Biochemist: A tryptophan on one strand marks this site on our target, a RelE/ParE family toxin from a type II toxin-antitoxin system of Pseudonocardiales.

The target is: MYRVVTYPEASDQIDELPPHLLGDYARALDVLAAAPWDGPPHNANNPDAEVRRWLFGPLGVGQVLYLVLEREREVHVLRVVWLELPDD

The starting antibody Fv is: VH: QVQLPESGPRLVKPSETLSLTCSVSGEPKSNTIEILTWIRQHPGKGLEWIGNIVNKGYTTYSPSLKTRLTISIDTSKNQFYLRLNSATAADTAVYYCARSVKDGVVFYPGGDGDYVWGQGTTVTVSS VL: DIVMTQSPLSLPVTPGEPASISCRSSQSLLYYNGIHSLDWYLQKPGQSPQLLIYLASYRASGVPDRFSGSGSGTYFTLKISRVEAEDVGVYYCMQSLSNPPTFGQGTKVEIK

Structure prediction before any mutation:
């Protein structure tokens, strides 16, 4: 298990996250704590990079950008971003 | 320790309102993602998800119950409520509340209040 | 609603032997990043349900290694490599891909 540490900028983004996405983000935290290397690399040309992405929410509208610190057994959440989609 | 005792009348007459309270002990720290859920277990039919509330504000209801259902919270009392109008015999079940709390700043699985079900309370809808 | 169908509904076991429970959904439970929105719960006699496996294959905190989950699409399996007496109870699969989340009928595991 990894400790998931959220940077202040990401915490501000989470505070603004649409409420209907919070449950999906909570599920993303579970995956990051259990298997952070399962997320694809942020740069596909550097597949071993510690900076990775995880999609969440309906249609994959949310994204967590994070850094894996394997020696420390930590995951650092750098940014949380999302698309606003039309209802229906 | 996080405890989720459910309470409310155990016998409800048909057409009346079923009302339950879940007392949420163990106040979460700021910057948490808290999900409070009602689930019921029918005799012989198994488990049914009823609805939830996320971060004390966003509710989602089972479509089959939505027209009769209200889920709410009183943050000053740390109480989580279920109201189900126009009760019928089909509403006879054991009712559970459940709580998931995740620290949105520093999260590590297996902490207190990570995922907990109450002990359940039996409600019978009968004349 | 997504219908969840478990098999078998009753599973008598001998302690020390393996056990396997299947769960089938009426539609794919595939979520993003190749994971599936399927959880497994155990309800021990006289207790509330407890989470065993989430997202088809991840063990919940404190769950012993003898429990494993697998599967994809519409078909999922919970395995107990060596059943212990404390593993008796009713096992439920649940999908949370679409509202409402729905449970299977349950599989009662009991000692022969």
């Amino acid at each position: 298990m990894y400790r998931v540490v959220t940077y202040p900028e990401a915490s501000d983004q989470i505070d603004e996250l649409p409420p209907h996405l919070l449950g999906d983000y909570a599920r993303a935290l579970d995956v990051l704590a259990a298997a952070p290397w399962d997320g694809p690399p942020h740069n596909a040309n550097n597949p071993d990079a510690e900076v990775r992405r995880w999609l969440f929410g309906p249609l994959g509208v949310g994204q967590v950008l994070y850094l894996v610190l394997e020696r420390e057994r930590e995951v650092h959440v750098l940014r949380v971003v999302w698309l606003e989609l039309p209802d229906d | 320790q996080v405890q989720l005792p459910e309470s409310g009348p155990r016998l409800v007459k048909p057409s009346e309102t079923l009302s339950l309270t879940c007392s949420v002990s163990g106040e979460p720290k700021s910057n948490t993602i808290e999900i409070l859920t009602w689930i019921r277990q029918h005799p012989g039919k198994g488990l049914e998800w009823i609805g939830n509330i996320v971060n004390k504000g966003y509710t989602t209801y089972s479509p089959s119950l939505k027209t009769r259902l209200t889920i709410s919270i009183d943050t000053s009392k740390n109480q989580f409520y279920l109201r189900l109008n126009s009760a019928t015999a089909a509403d006879t079940a054991v009712y559970y509340c459940a709580r998931s709390v995740k620290d949105g700043v520093v999260f590590y699985p297996g902490g207190d209040g990570d995922y907990v079900w109450g002990q359940g309370t039996t409600v019978t809808v009968s004349s | 609603d997504i219908v969840m169908t478990q098999s078998p509904l009753s599973l008598p076991v001998t302690p020390g032997e393996p056990a396997s429970i299947s769960c089938r959904s009426s539609q794919s439970l595939l979520y993003y990043n190749g994971i599936h929105s399927l959880d497994w719960y155990l309800q021990k006699p006289g207790q509330s349900p407890q989470l065993l496996i989430y997202l088809a294959s991840y063990r919940a905190s404190g769950v012993p290694d003898r429990f494993s989950g697998s599967g994809s699409g519409t078909y999922f399996t919970l395995k107990i490599s060596r059943v212990e007496a404390e593993d008796v109870g009713v096992y439920y699969c649940m999908q949370s891909l679409s509202n409402p989340p729905t449970f299977g009928q349950g599989t009662k595991v009991e000692i022969k």

Structural biologist: Every structure and outcome here is computed rather than measured. HC and LC mark the binder's heavy and light chains, and unprefixed residues are the target's. Numbering is sequential along each chain.

Biochemist: HC V54 touches L22, LC Y54 meets D30, and LC Y58 covers A34 and A35. Would HC V54W/LC Y54N/LC Y58L hold on more firmly?

Structural biologist: No, far less firmly in the prediction, with no reliable pose. Crowding at L22 or losing aromatic surface could be responsible. The starting design remains our reference.

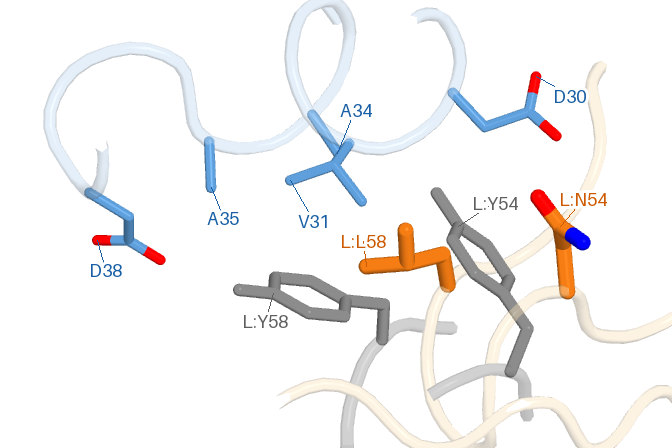
LC Y54N/LC Y58L near D30, A34 and A35, with old side chains gray, new ones orange and target residues blue. In every panel, a dashed line is a polar contact in that particular model; the text follows the consensus of the predictions, so the two can differ.

Biochemist: LC L55 rests against R27 and V31. Would binding get stronger with LC L55E?

Structural biologist: No, it is predicted to weaken sharply, and the binder has no settled placement. Despite the nearby arginine, glutamate probably suits neither nonpolar V31 nor acidic D30.

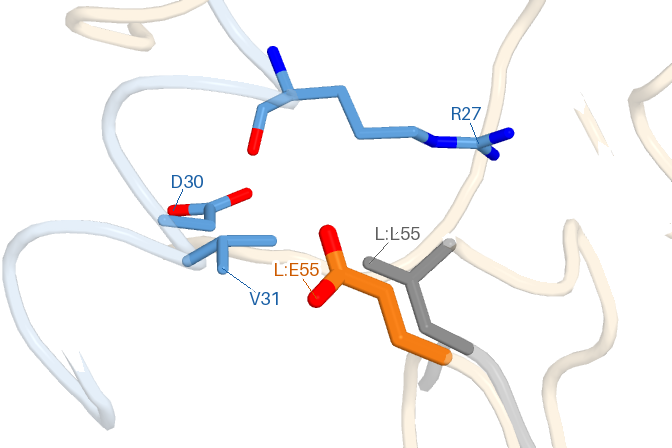
LC L55E laid onto the reference pose, beside R27, D30 and V31.

Biochemist: LC Y32 leans on L55. Does LC Y32K strengthen or weaken the complex?

Structural biologist: Neither, as modelled, so the reference stands. Lysine lies against W54 and hydrogen-bonds to the L55 backbone, while gains and losses elsewhere may cancel.

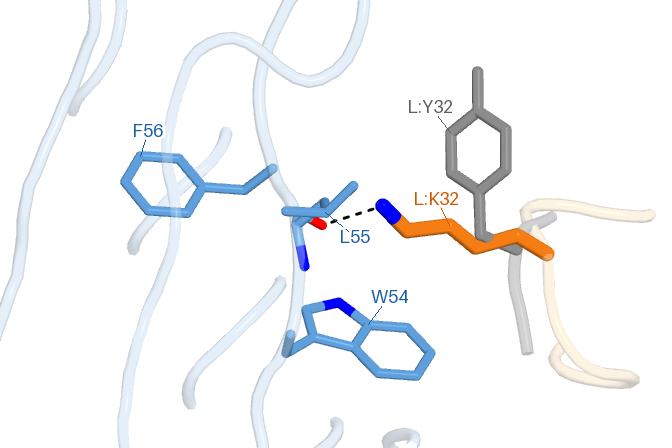
LC Y32K near W54, L55 and F56, with the old binder laid onto the new pose.

Biochemist: HC Y58, in CDR-H2, covers P19 and H20. Would HC Y58M give a firmer hold?

Structural biologist: No, the predicted hold is looser. Methionine reaches both residues, but a flexible chain may match their rings less well than a flat aromatic does.

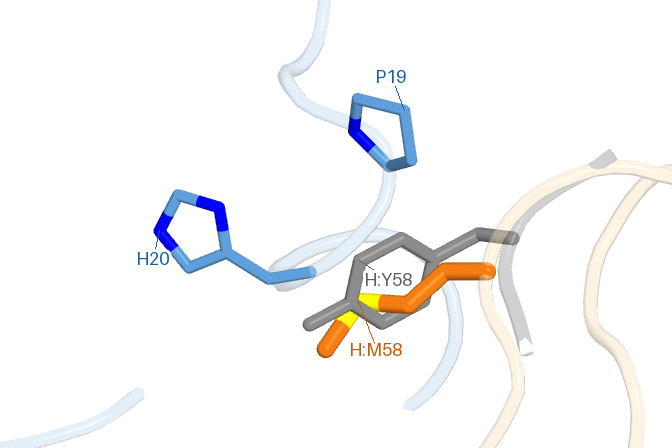
HC Y58M beside P19 and H20.

Biochemist: HC I33 touches Y25 and A26, HC N55 meets L22, and LC Y54 meets D30. Would HC I33L/HC N55S/LC Y54H improve binding?

Structural biologist: No, computed binding weakens. Leucine contacts L22 and A26, serine only grazes L22, and histidine hardly reaches M1 and D30. Thinner packing may outweigh a new hydrogen bond from HC K56 to the D15 backbone.

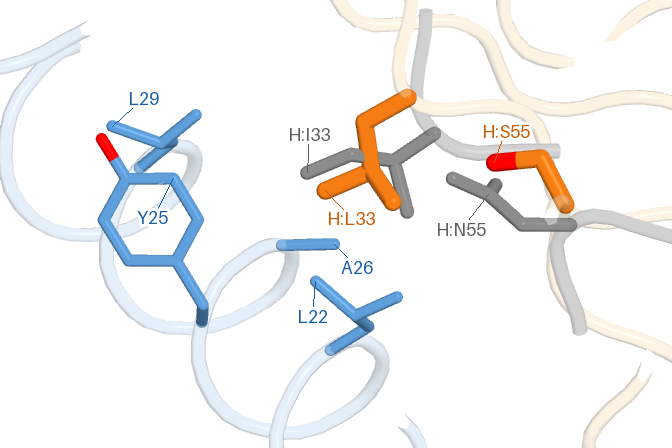
HC I33L/HC N55S near L22, Y25 and A26.

Biochemist: HC V106, in CDR-H3, lies against R3. Does HC V106P help or hurt the complex?

Structural biologist: It hurts greatly in the prediction, leaving no dependable pose. The flanking binder residues pair backbone to backbone with T6 and V4, and proline could distort that strand-like stretch.

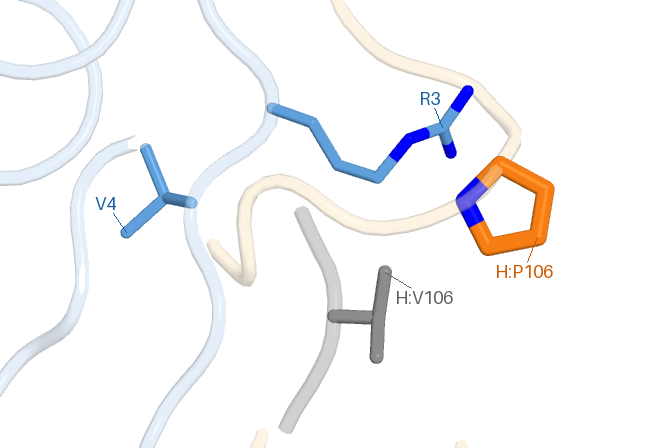
HC V106P laid onto the reference pose, beside R3 and V4.

Biochemist: HC F107 pairs with the V4 backbone and nestles among V4, L29 and A33. HC Y108 covers M1, Y2 and R3, and LC Y58 covers A34 and A35. Would HC F107D/HC Y108F/LC Y58W grip more firmly?

Structural biologist: No, the expected grip is far weaker, with no clear placement. I suspect aspartate's charge in a nonpolar patch, though this variant doesn't isolate it.

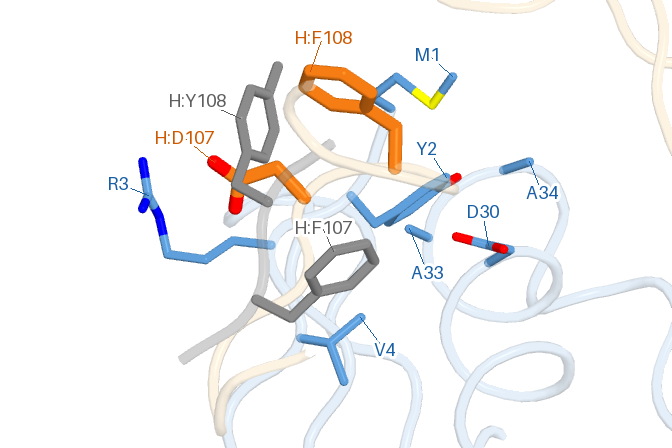
HC F107D/HC Y108F laid onto the reference pose, near M1, R3, V4 and A33.

Biochemist: LC G34, in CDR-L1, has no consistent target contact. Would binding get stronger with LC G34V?

Structural biologist: Yes, predicted binding strengthens, and this becomes the reference. Valine reaches D38 and W54, probably filling space that glycine leaves empty. Its neighbours adjust too: LC Y31 gains contact with W54 while LC N33 loses it.

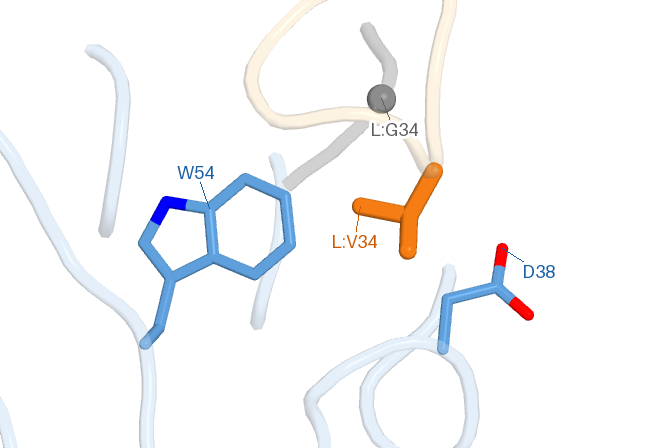
LC G34V beside D38 and W54.

Biochemist: In this reference HC Y108 rests on R3. Does HC Y108R strengthen or weaken the complex?

Structural biologist: It greatly weakens the modelled complex, and no trustworthy pose emerges. Placing another positive charge beside R3 is a plausible cause.

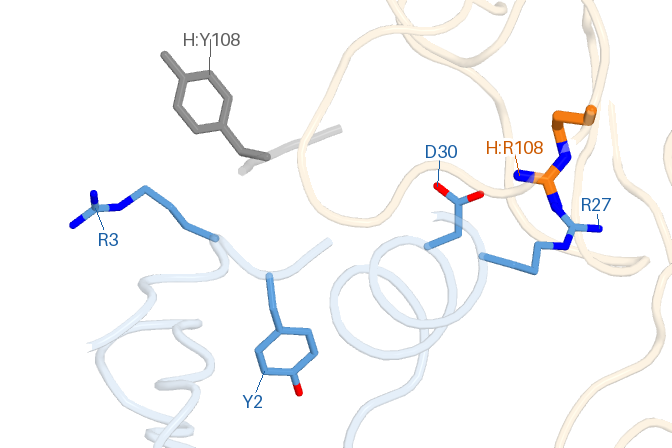
HC Y108R laid onto the reference pose, with Y2, R3, R27 and D30.

Biochemist: LC Y31 touches W54, LC S37 hydrogen-bonds to R27, and LC L55 meets R27, D30 and V31. Would LC Y31F/LC S37E/LC L55P hold more tightly?

Structural biologist: No, far less tightly by prediction, with the pose uncertain. Glutamate may crowd the space around R27, or proline may bend CDR-L2.

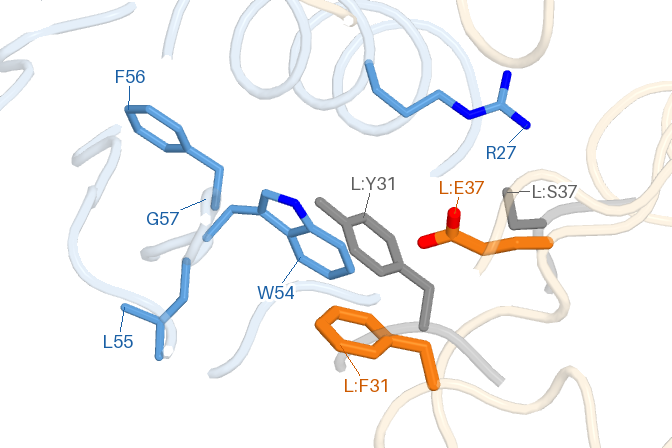
LC Y31F/LC S37E laid onto the reference pose, near R27 and W54.

Biochemist: HC F107 still sits among V4, L29 and A33. If the binder carried HC F107V, would binding improve?

Structural biologist: No, computed binding falls steeply, without a convincing pose. Valine is nonpolar but probably too short to span the gap between target strand and helix.

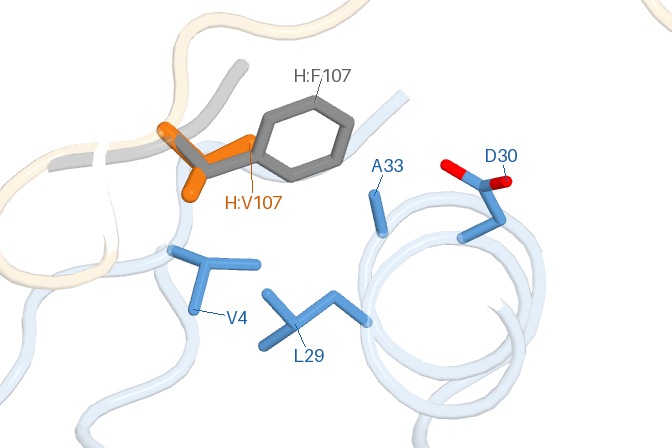
HC F107V among V4, L29, D30 and A33.

Biochemist: Does HC Y58S, replacing the ring over P19 and H20, strengthen or weaken things?

Structural biologist: It weakens predicted binding severely, and the placement is unresolved. Together with the methionine variant, this suggests that broad packing surface matters here and a hydroxyl alone won't do.

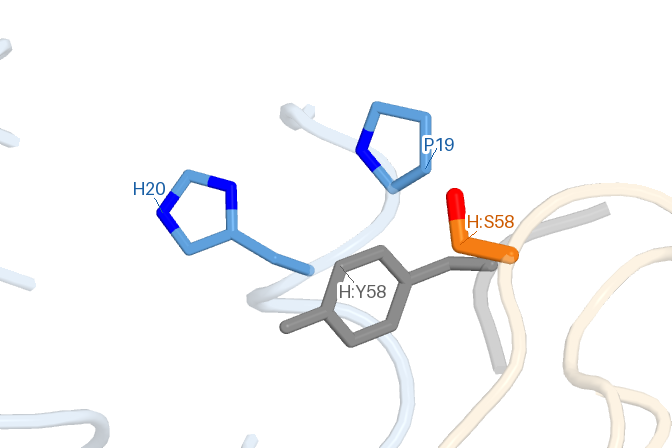
HC Y58S laid onto the reference pose, beside P19 and H20.

Biochemist: Would HC F107Y, adding a hydroxyl to the ring against V4, L29 and A33, give a firmer hold?

Structural biologist: No, a looser one is predicted. Tyrosine keeps V4 and L29 and hydrogen-bonds to D30, but loses A33. HC Y115 also loses its bond to D30, and HC K102 its contact with L29, so in this setting the new bond may not repay the losses.

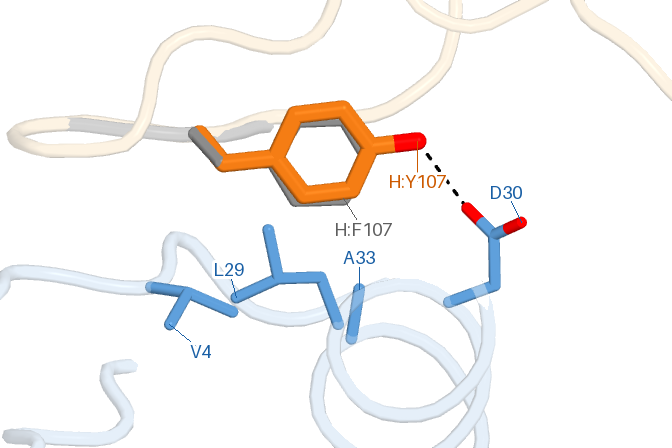
HC F107Y among V4, L29, D30 and A33.

Biochemist: HC Y115 bonds to D30, while LC Y32 touches W54, L55, F56 and G60 and bonds to the G57 backbone. Changing both along with that same phenylalanine, would HC F107L/HC Y115M/LC Y32W bind more strongly?

Structural biologist: No, much more weakly in the model, with no credible pose. Losing the ring by L29, losing the D30 bond or crowding CDR-L1 could each contribute.

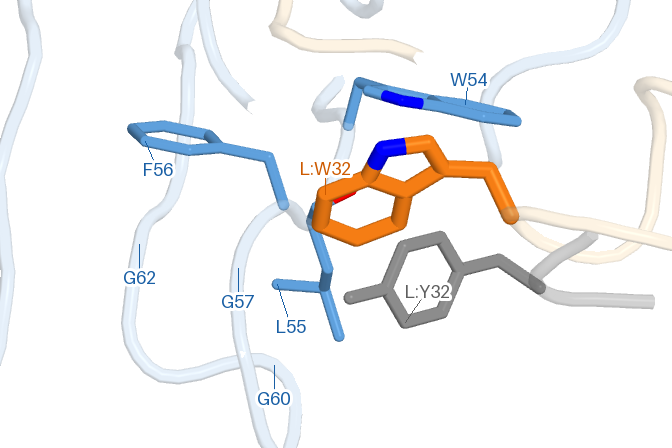
LC Y32W laid onto the reference pose, near W54, L55, F56 and G57.

Biochemist: HC Y58 covers P19 and H20, LC Y31 meets W54, and LC S37 bonds to R27. Does HC Y58L/LC Y31W/LC S37T help or hurt?

Structural biologist: It hurts predicted binding badly, and no pose can be trusted. That fits the other replacements of HC Y58, although the bulkier LC residues may share the blame.

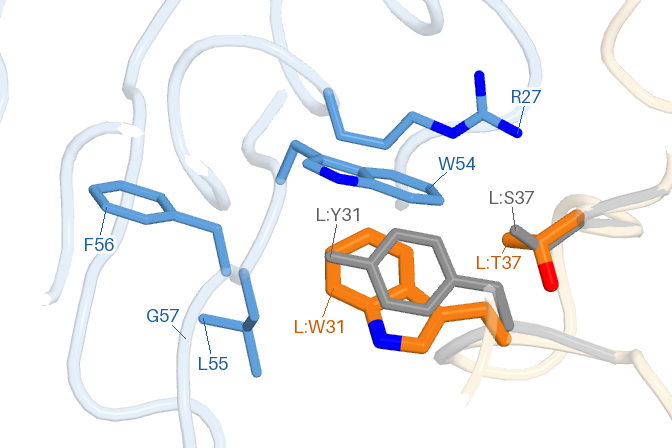
LC Y31W/LC S37T laid onto the reference pose, near R27 and W54.

Biochemist: HC G104 bonds to T6 through its backbone, HC F107 sits among V4, L29 and A33, and LC Y32 lies along the stretch from W54 to G60. Would HC G104L/HC F107Y/LC Y32R hold on more firmly?

Structural biologist: Yes, far more firmly by prediction, making this the reference. Leucine keeps the T6 bond and reaches I14 and Y25. Tyrosine keeps V4 and L29 and bonds to D30, while arginine touches W54 and bonds to the L55 backbone. The pose shifts, with HC N31 bonding to S11 and D15 and HC K102 leaving A26 and L29. Since HC F107Y alone is unfavorable, leucine's added packing is a tempting explanation, but no variant isolates it.

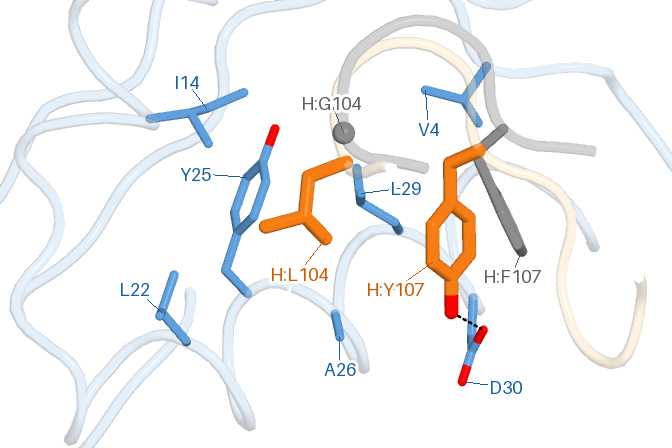
HC G104L/HC F107Y near V4, I14, Y25, L29 and D30.

Biochemist: HC V54 touches L22, while HC S100 and HC K102 have no stable target contact here. Would binding get stronger with HC V54I/HC S100R/HC K102Y?

Structural biologist: Yes, computed binding strengthens, and these mutations are kept. Isoleucine stays on L22, arginine just brushes D30, and tyrosine covers A26 and L29. Fuller packing along the helix may outweigh the loss of the HC N31 bonds, though the credit belongs to the set.

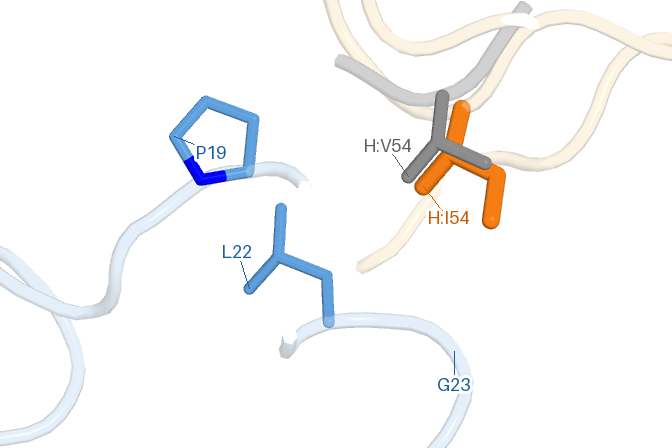
HC V54I near P19, L22 and G23.

Biochemist: Which design comes out best overall?

Structural biologist: That last variant, with a confidently modelled interface and far better predicted binding than the start. It carries LC G34V, HC G104L/HC F107Y/LC Y32R and HC V54I/HC S100R/HC K102Y.

Its sequence is: VH: QVQLPESGPRLVKPSETLSLTCSVSGEPKSNTIEILTWIRQHPGKGLEWIGNIINKGYTTYSPSLKTRLTISIDTSKNQFYLRLNSATAADTAVYYCARRVYDLVVYYPGGDGDYVWGQGTTVTVSS VL: DIVMTQSPLSLPVTPGEPASISCRSSQSLLYRNVIHSLDWYLQKPGQSPQLLIYLASYRASGVPDRFSGSGSGTYFTLKISRVEAEDVGVYYCMQSLSNPPTFGQGTKVEIK

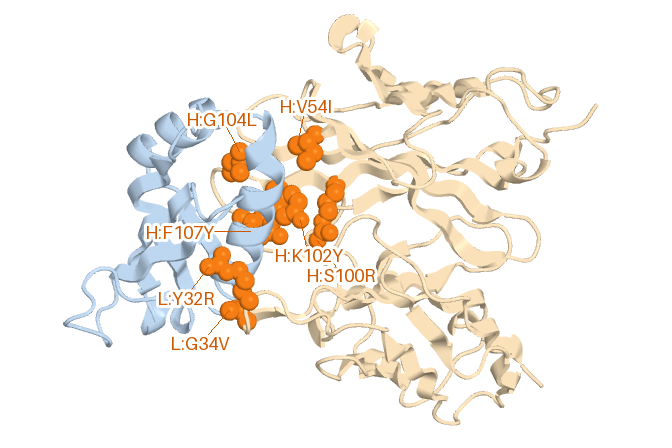
The whole final complex, with the target pale blue, the binder pale orange and side chains that differ from the start as orange spheres.

Biochemist: So what does this target want from a binder?

Structural biologist: The predictions favor a CDR-H3 that pairs with the backbone of T6 and V4 through HC 105 and HC 107, with an aromatic ring at HC 107 reaching L29 and A33. Phenylalanine beats tyrosine there in the direct comparison, although the best design carries tyrosine. That design also has leucine at HC 104 against I14 and Y25, tyrosine at HC 102 over A26 and L29, and isoleucine at HC 54 on L22, all introduced with other mutations.

They also favor keeping tyrosine at HC 58 over P19 and H20 and at HC 108 beside R3. By W54, valine at LC 34 is the one gain traced to a single mutation, and LC 32 accepts a long basic side chain. They argue against proline at HC 106, smaller nonaromatic residues at HC 58 or HC 107, a positive charge at HC 108 and a negative one at LC 55.